# Reading a minibinder's interface with a flavodoxin-like protein

The starting design was a 78-residue minibinder with three helices and a short tail, set against a flavodoxin-like domain-containing protein from Anaerobiospirillum. All structures and binding effects described here were computed, not measured.

Target sequence: MSHILIAYFSRADENYYTGGIRSVTVGNTAKVALALSALTHGQLFEIKRVQPYPHNYHQCTSEAQIELNHNARPDIVSDIDVSAYDVLFLGYPMWWGTMPLPVFTFLERHQTDLAGKDVYPFCTHEGSGFGHSLSDLKRLLPQSHLKTGFEVYGHVAQENLSAKQKQLQAFAAQVR

Starting binder: DIEEAIELFERQYERLARLYKRLQEDDDDDDDDEKKYIESALKPLEEFLKEVKGLDEKDGSKKFKKYQLYMYNFFLSS

Modelled complex:
């Protein structure tokens, strides 16, 4: 039996959807991670920046790009012993065409312990798919096995994730 | 500030353009989806920057906000 870790970054608060900005109590990526945990019984671990991002959408957008442009590795609140797990599901929203920088902090911290392990990415987006995040994952984790991922629109994850149940089940079933 | 926002989108353009060039120099055909993503992103960025550069702050503020919402919808989701 595989020991499964589901590590994800997600942001509630103000988010952009068709028709405008609205605030949510559970982020889009977190909704996918919870559904995946129900399917796999994997251990959830939320990747969180020590300093919370602003709740205001435009402030968060600007701060996120500043981090990206400075190639920042913001500190994250807690950690987990990744070596205890055989498989990583890695979840993130698409920010500026790639993963939020706290995800980079997590991956670099655990690069050695992820060597040789299967990594299954999942993302929420509003049109970018995986953007260039898979290229970034290959660069950050050159000794890991990057597997076929799952991508979904954020508004679908938030409001109608059951419409993607079969695809999510197939994604989860790649792991025993 | 419109000038600061223009700089954010200029930096995104430059970053994606550099990545695209690197991916073209790589003979790995498995990069096609990433190349398509970057191509689909570079053109709207180029058009946005062309349209908003040279506007004074008063006129550019209204036009910029309209384009900014479009660009954010494409680049930053939750």
């Amino acid at each position: 039996m595989s020991h499964i870790l589901i590590a994800y970054f997600s942001r509630a608060d103000e988010n952009y959807y068709t028709g405008g900005i609205r605030s949510v109590t559970v982020g889009n990526t977190a909704k996918v991670a919870l559904a995946l945990s129900a399917l796999t019984h994997g251990q959830l671990f939320e990747i969180k920046r020590v300093q919370p991002y602003p709740h205001n959408y435009h402030q968060c957008t600007s701060e996120a790009q500043i981090e990206l442009n400075h190639n920042a590795r913001p500190d994250i609140v807690s950690d987990i012993d990744v070596s205890a797990y055989d498989v990583l599901f890695l979840g993130y929203p698409m920010w500026w065409g790639t993963m939020p920088l706290p995800v980079f902090t997590f991956l670099e911290r655990h690069q050695t312990d992820l060597a040789g392990k299967d990594v299954y990415p999942f993302c929420t987006h509003e049109g970018s798919g995986f953007g260039h995040s898979l290229s970034d994952l290959k660069r950050l984790l050159p000794q890991s096995h990057l597997k076929t991922g799952f991508e979904v629109y954020g508004h679908v994850a938030q409001e109608n994730l059951s419409a993607k149940q079969k695809q999510l089940q197939a994604f989860a079933a790649q792991v025993r | 500030d419109i000038e600061e926002a223009i700089e954010l989108f200029e930096r995104q353009y430059e970053r994606l353009a550099r990545l695209y060039k690197r991916l073209q120099e790589d003979d790995d055909d498995d990069d096609d989806d990433e190349k398509k993503y970057i191509e689909s992103a570079l053109k709207p960025l180029e058009e946005f920057l062309k349209e908003v550069k040279g506007l004074d702050e008063k006129d550019g503020s209204k036009k910029f906000k309209k384009y900014q919402l479009y660009m954010y919808n494409f680049f930053l989701s939750s």

Helix 1 lay against the target's Gln65, Asn69 and Trp96, and helix 2 against its His132 and Ser135. Helix 3 and the tail ran from the target's Tyr57 to its loops around Trp95 and Glu126.

## Helix 1

In round 1, F9L was predicted to disfavor binding relative to the starting design. The binder's Phe9 had packed on target Trp96, and with leucine no reliable pose emerged. The smaller side chain probably could not replace the contact between two aromatic rings.

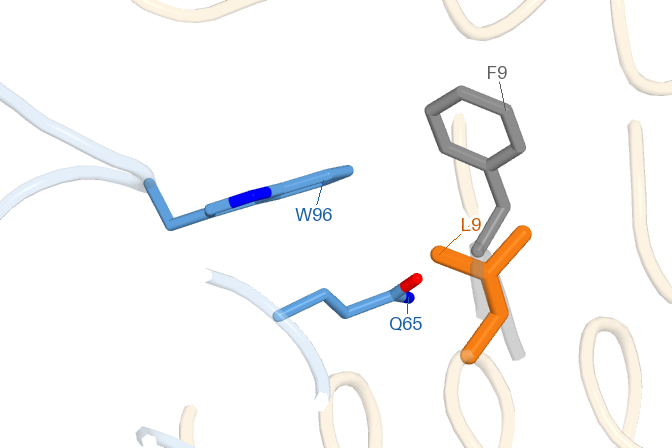
F9L near target Gln65 and Trp96, with the old side chain gray, the new one orange and target residues blue. In every panel, a dashed line is a polar contact in that particular model; some don't hold up in repeat predictions, and the text doesn't count them.

Round 2 tried R15W, and predicted affinity worsened sharply. The binder's Arg15 had touched target Leu68 and hydrogen-bonded to His132 and the Trp96 backbone. The variant could not be placed with confidence, perhaps because a rigid indole lacks arginine's reach and multiple donors.

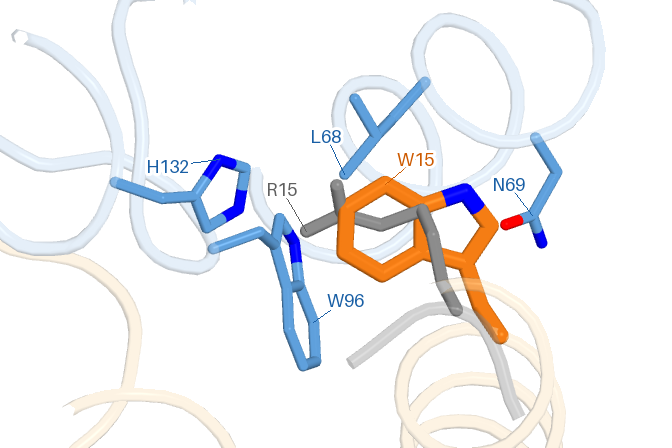
R15W near target Leu68, Asn69, Trp96 and His132.

L8N, in round 3, likely made a tighter binder and was kept. Like leucine, asparagine packed on target Ser62 and Gln65, and it added Trp96. The position's backbone hydrogen bond to target Gln65 disappeared, while binder Gln12 gained a bond to that residue. A small polar side chain may have suited these polar neighbors better.

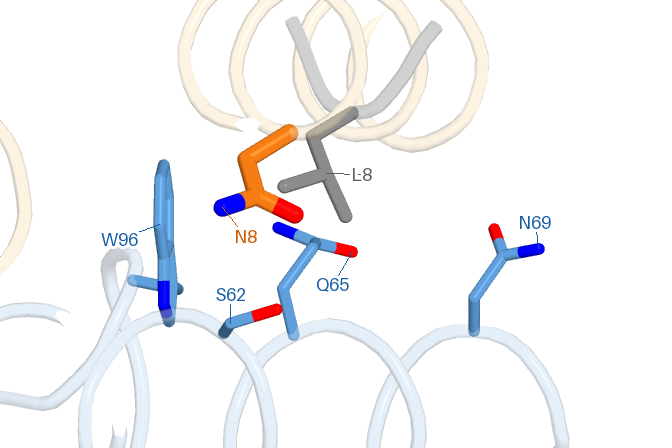
L8N among target Ser62, Gln65, Asn69 and Trp96.

## The tail and neighboring helices

Relative to the best design so far, round 4's L19Y+S78G made the modelled interaction much weaker, leaving no dependable pose. Binder Leu19 had rested on target His132, while the Ser78 side chain had hydrogen-bonded to target Asn15. Tyrosine may have crowded the first site, or glycine loosened the tail, but neither was tested alone.

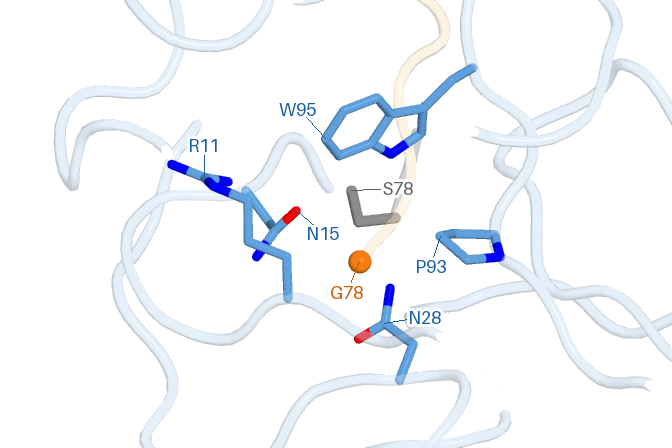
S78G beside the target's Arg11, Asn15, Asn28, Pro93 and Trp95.

For round 5's Y72M, binding was expected to be weaker than in the best design so far. On helix 3, Tyr72 had packed on target Tyr16, Tyr57 and His58, also hydrogen-bonding to the histidine. Methionine retained only Tyr16, suggesting that the broad ring with its hydroxyl fitted this aromatic patch better.

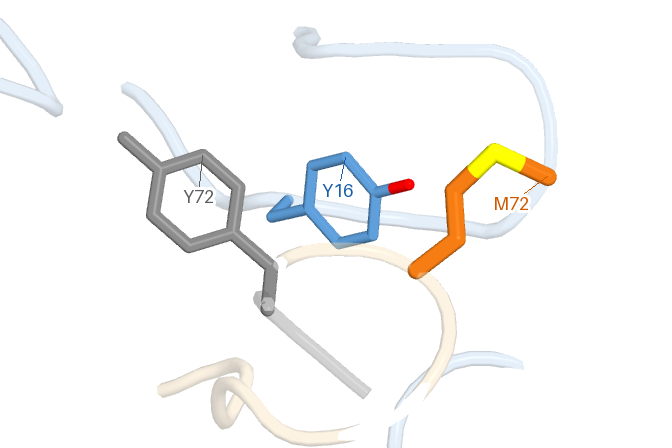
Y72M beside target Tyr16, with the old binder laid onto the new pose.

In round 6, S77D was computed to be binding-neutral and was set aside. The binder's Ser77 had made a backbone-to-backbone hydrogen bond with target Met94 and touched His125. Aspartate instead packed on Met94 and Trp95, with no hydrogen bond for its carboxylate.

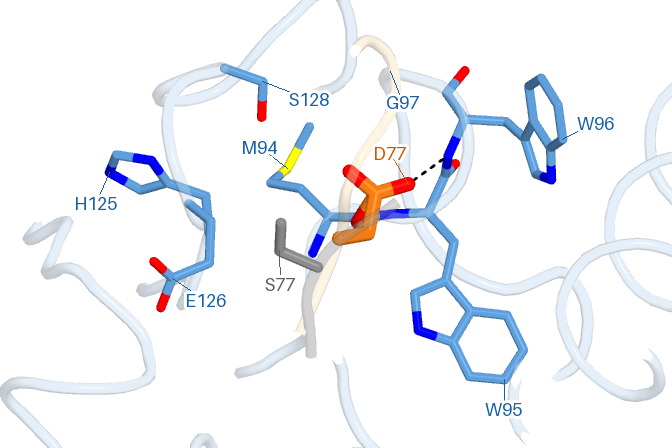
S77D among target Met94, Trp95, His125, Glu126 and Ser128.

## Helix 1 against the target's Gln65 helix

Round 7 tested N8F, and predicted affinity fell steeply. Binder Asn8 had sat among target Ser62, Gln65 and Trp96, whereas phenylalanine gave no trustworthy pose. Asparagine, leucine and phenylalanine thus ranked in that order, consistent with a site that disliked greasy bulk.

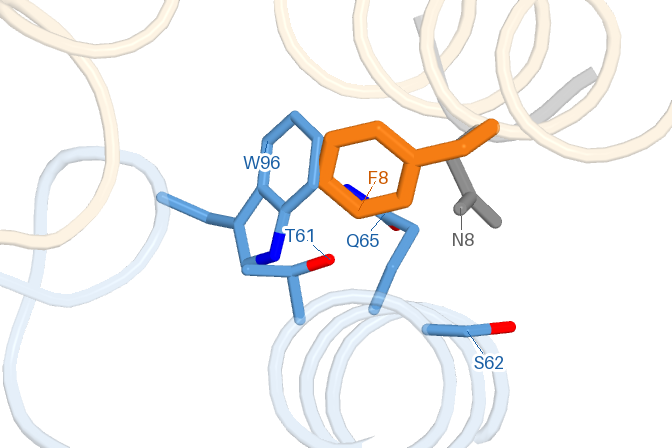
N8F near target Thr61, Ser62, Gln65 and Trp96, with the variant laid onto the earlier design's pose.

## Helix 2 and the tail

E34S+S77D, in round 8, likely tightened binding, and both mutations were carried forward. Like the glutamate before it, binder Ser34 touched target His132 and hydrogen-bonded to Ser135. This time Asp77 preserved the backbone bond with target Met94 and added hydrogen bonds to Ser128. Elsewhere, binder Leu23 and Asp31 reached target Ser135, and binder Asp28 formed a salt bridge with target Lys138.

Because S77D alone had been neutral, the gain apparently needed E34S, either by itself or in combination. The shorter serine may have let this part of the binder settle closer.

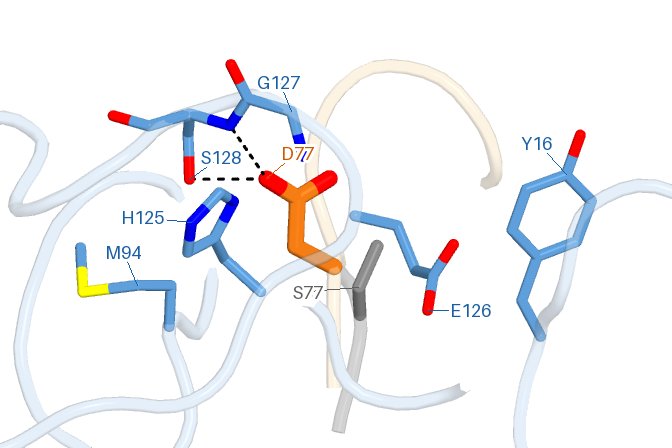
S77D near target Met94, His125, Glu126, Gly127 and Ser128.

In round 9, Y37L made the predicted interaction far weaker than that of the best design so far. Binder Tyr37 had covered target Gly97, Ser128, Gly131 and His132, and leucine yielded no convincing pose. Glycines leave backbone exposed, a surface that a flat ring probably covered better than a branched chain could.

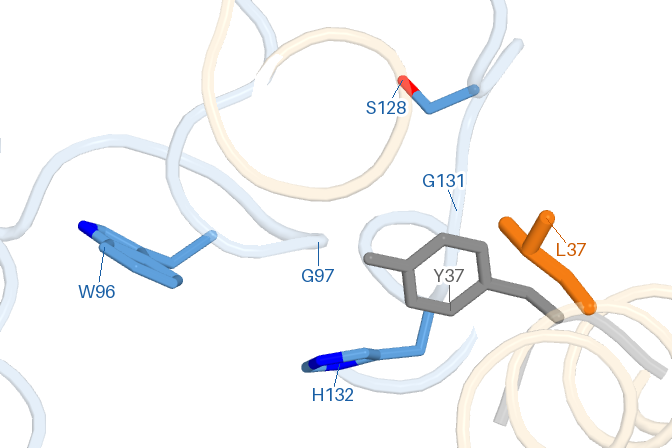
Y37L against target Trp96, Gly97, Ser128, Gly131 and His132.

With round 10's L76F, binding was expected to be stronger, and the mutation was retained. Binder Leu76 had packed on target Tyr57, Thr61 and Trp95. Phenylalanine kept these contacts and the backbone hydrogen bond to Tyr57, while also reaching Cys60, Ala64 and Trp96. The larger ring seemed to fill this aromatic-lined pocket more completely.

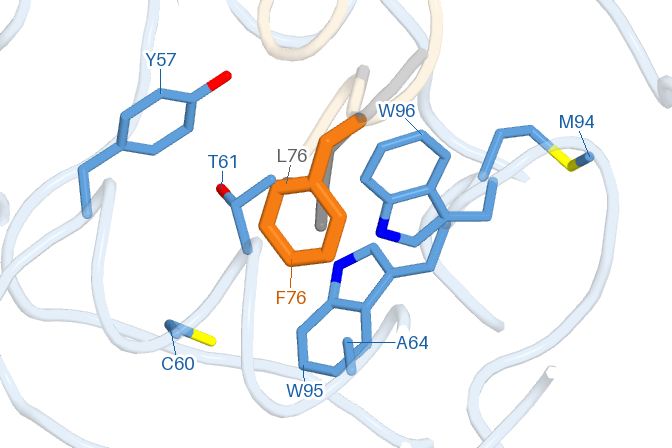
L76F among target Tyr57, Cys60, Thr61, Ala64, Trp95 and Trp96.

In round 11, Y37L+F75W was predicted to disfavor binding heavily, and the pose became uncertain. The pair removed binder Tyr37 from the glycine-rich surface and enlarged Phe75, which had packed on target Trp96 and hydrogen-bonded with it through the backbone. Y37L had already been very costly alone, so the effect of F75W remained unknown.

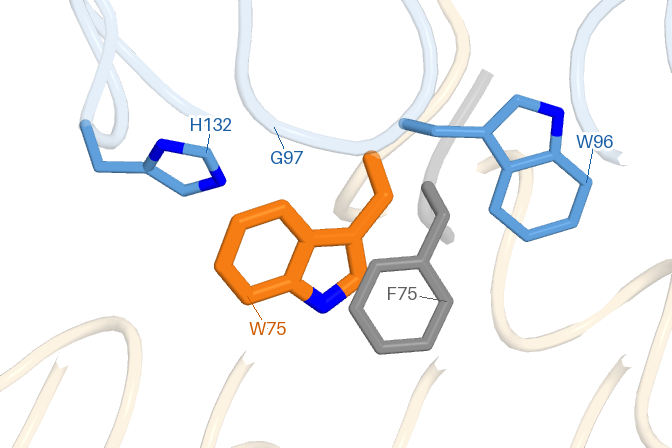
F75W beside target Trp96, Gly97 and His132.

## Helix 1 near the target's Asn69

Round 12 introduced R11A, which maintained predicted affinity and was not adopted. Binder Arg11 had touched target Asn69 and hydrogen-bonded to His70, while alanine kept only the Asn69 contact. The bond apparently contributed little, as is common when a flexible side chain could equally pair with water.

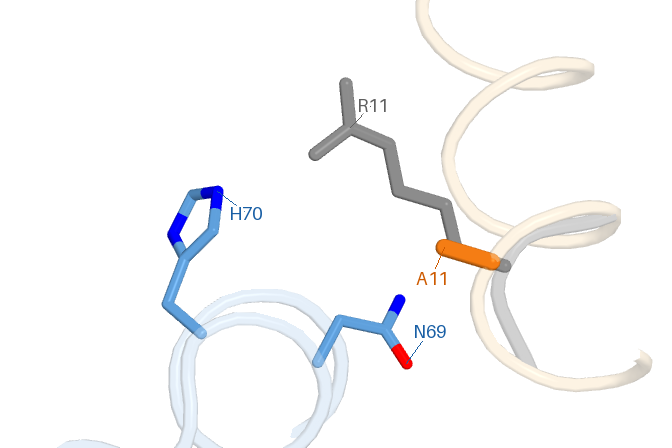
R11A beside target Asn69 and His70.

Q12S, in round 13, likely gave a tighter binder and joined the design. Binder Gln12 had leaned on target Trp96, whereas serine hydrogen-bonded to Gln65 and Asn69. The binder's tail also gained backbone bonds with target Met94 and Glu126, so the benefit may have involved a wider adjustment of the pose.

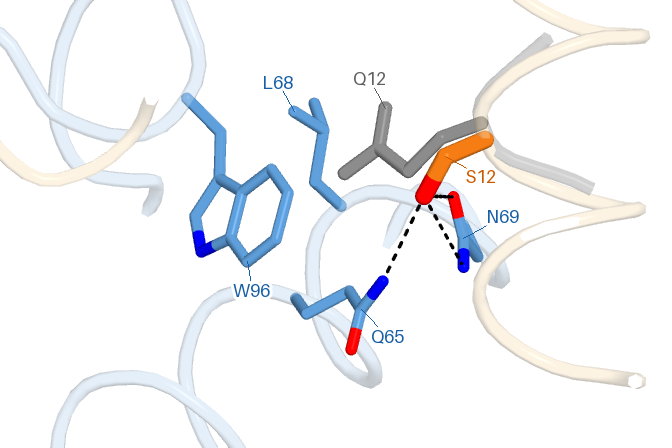
Q12S among target Gln65, Leu68, Asn69 and Trp96.

Relative to the best design so far, round 14's S12I made the modelled interaction neither stronger nor weaker, so serine stayed. Isoleucine traded serine's hydrogen bonds for packing on target Gln65, Asn69 and Trp96. Those bonds were therefore replaceable, and being shorter than glutamine may have mattered more than polarity.

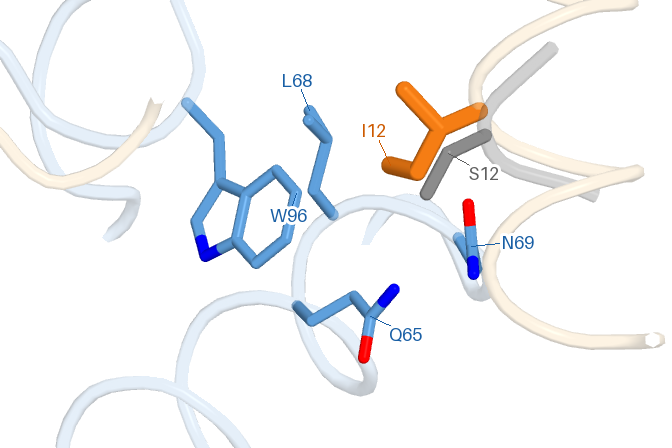
S12I among target Gln65, Leu68, Asn69 and Trp96.

## The edge of helix 2

For round 15's D33Y, binding was expected to be on par with the best design so far, and the mutation was left out. Binder Asp33 had only grazed target Gly131, while tyrosine packed on Phe130 and hydrogen-bonded to its backbone. The contacts did not explain why this brought no gain.

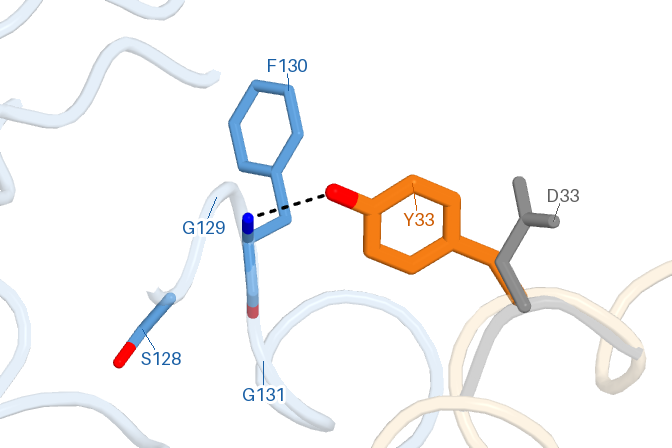
D33Y near target Ser128, Gly129, Phe130 and Gly131.

## What the target wants from a binder

The best design overall carried L8N+Q12S+E34S+L76F+S77D. It was predicted to bind far better than the starting design, with a confidently modelled interface.

Final binder: DIEEAIENFERSYERLARLYKRLQEDDDDDDDDSKKYIESALKPLEEFLKEVKGLDEKDGSKKFKKYQLYMYNFFFDS

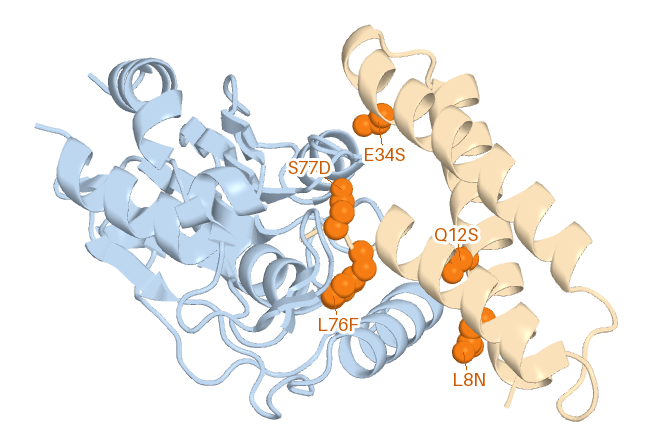
The whole final complex, with the target pale blue, the binder pale orange and side chains that differ from the start as orange spheres.

The predictions favored aromatic anchors on the binder: Phe9 against target Trp96, Tyr37 over the glycine-rich surface, Tyr72 beside target His58, and Phe76 in the pocket between target Tyr57 and Trp95. They also favored keeping binder Arg15 within reach of target His132.

Facing the target's Gln65 helix, the models preferred compact side chains: asparagine at binder position 8, and serine or isoleucine at 12. Binder Ser34 and Asp77 were favored as a pair, with the tail hydrogen-bonded along the target's loops. Binder positions 11 and 33 tolerated the changes tried.

The predictions argued against aliphatic replacements for the aromatic anchors, large rings at binder positions 8 and 15, and the combination L19Y+S78G.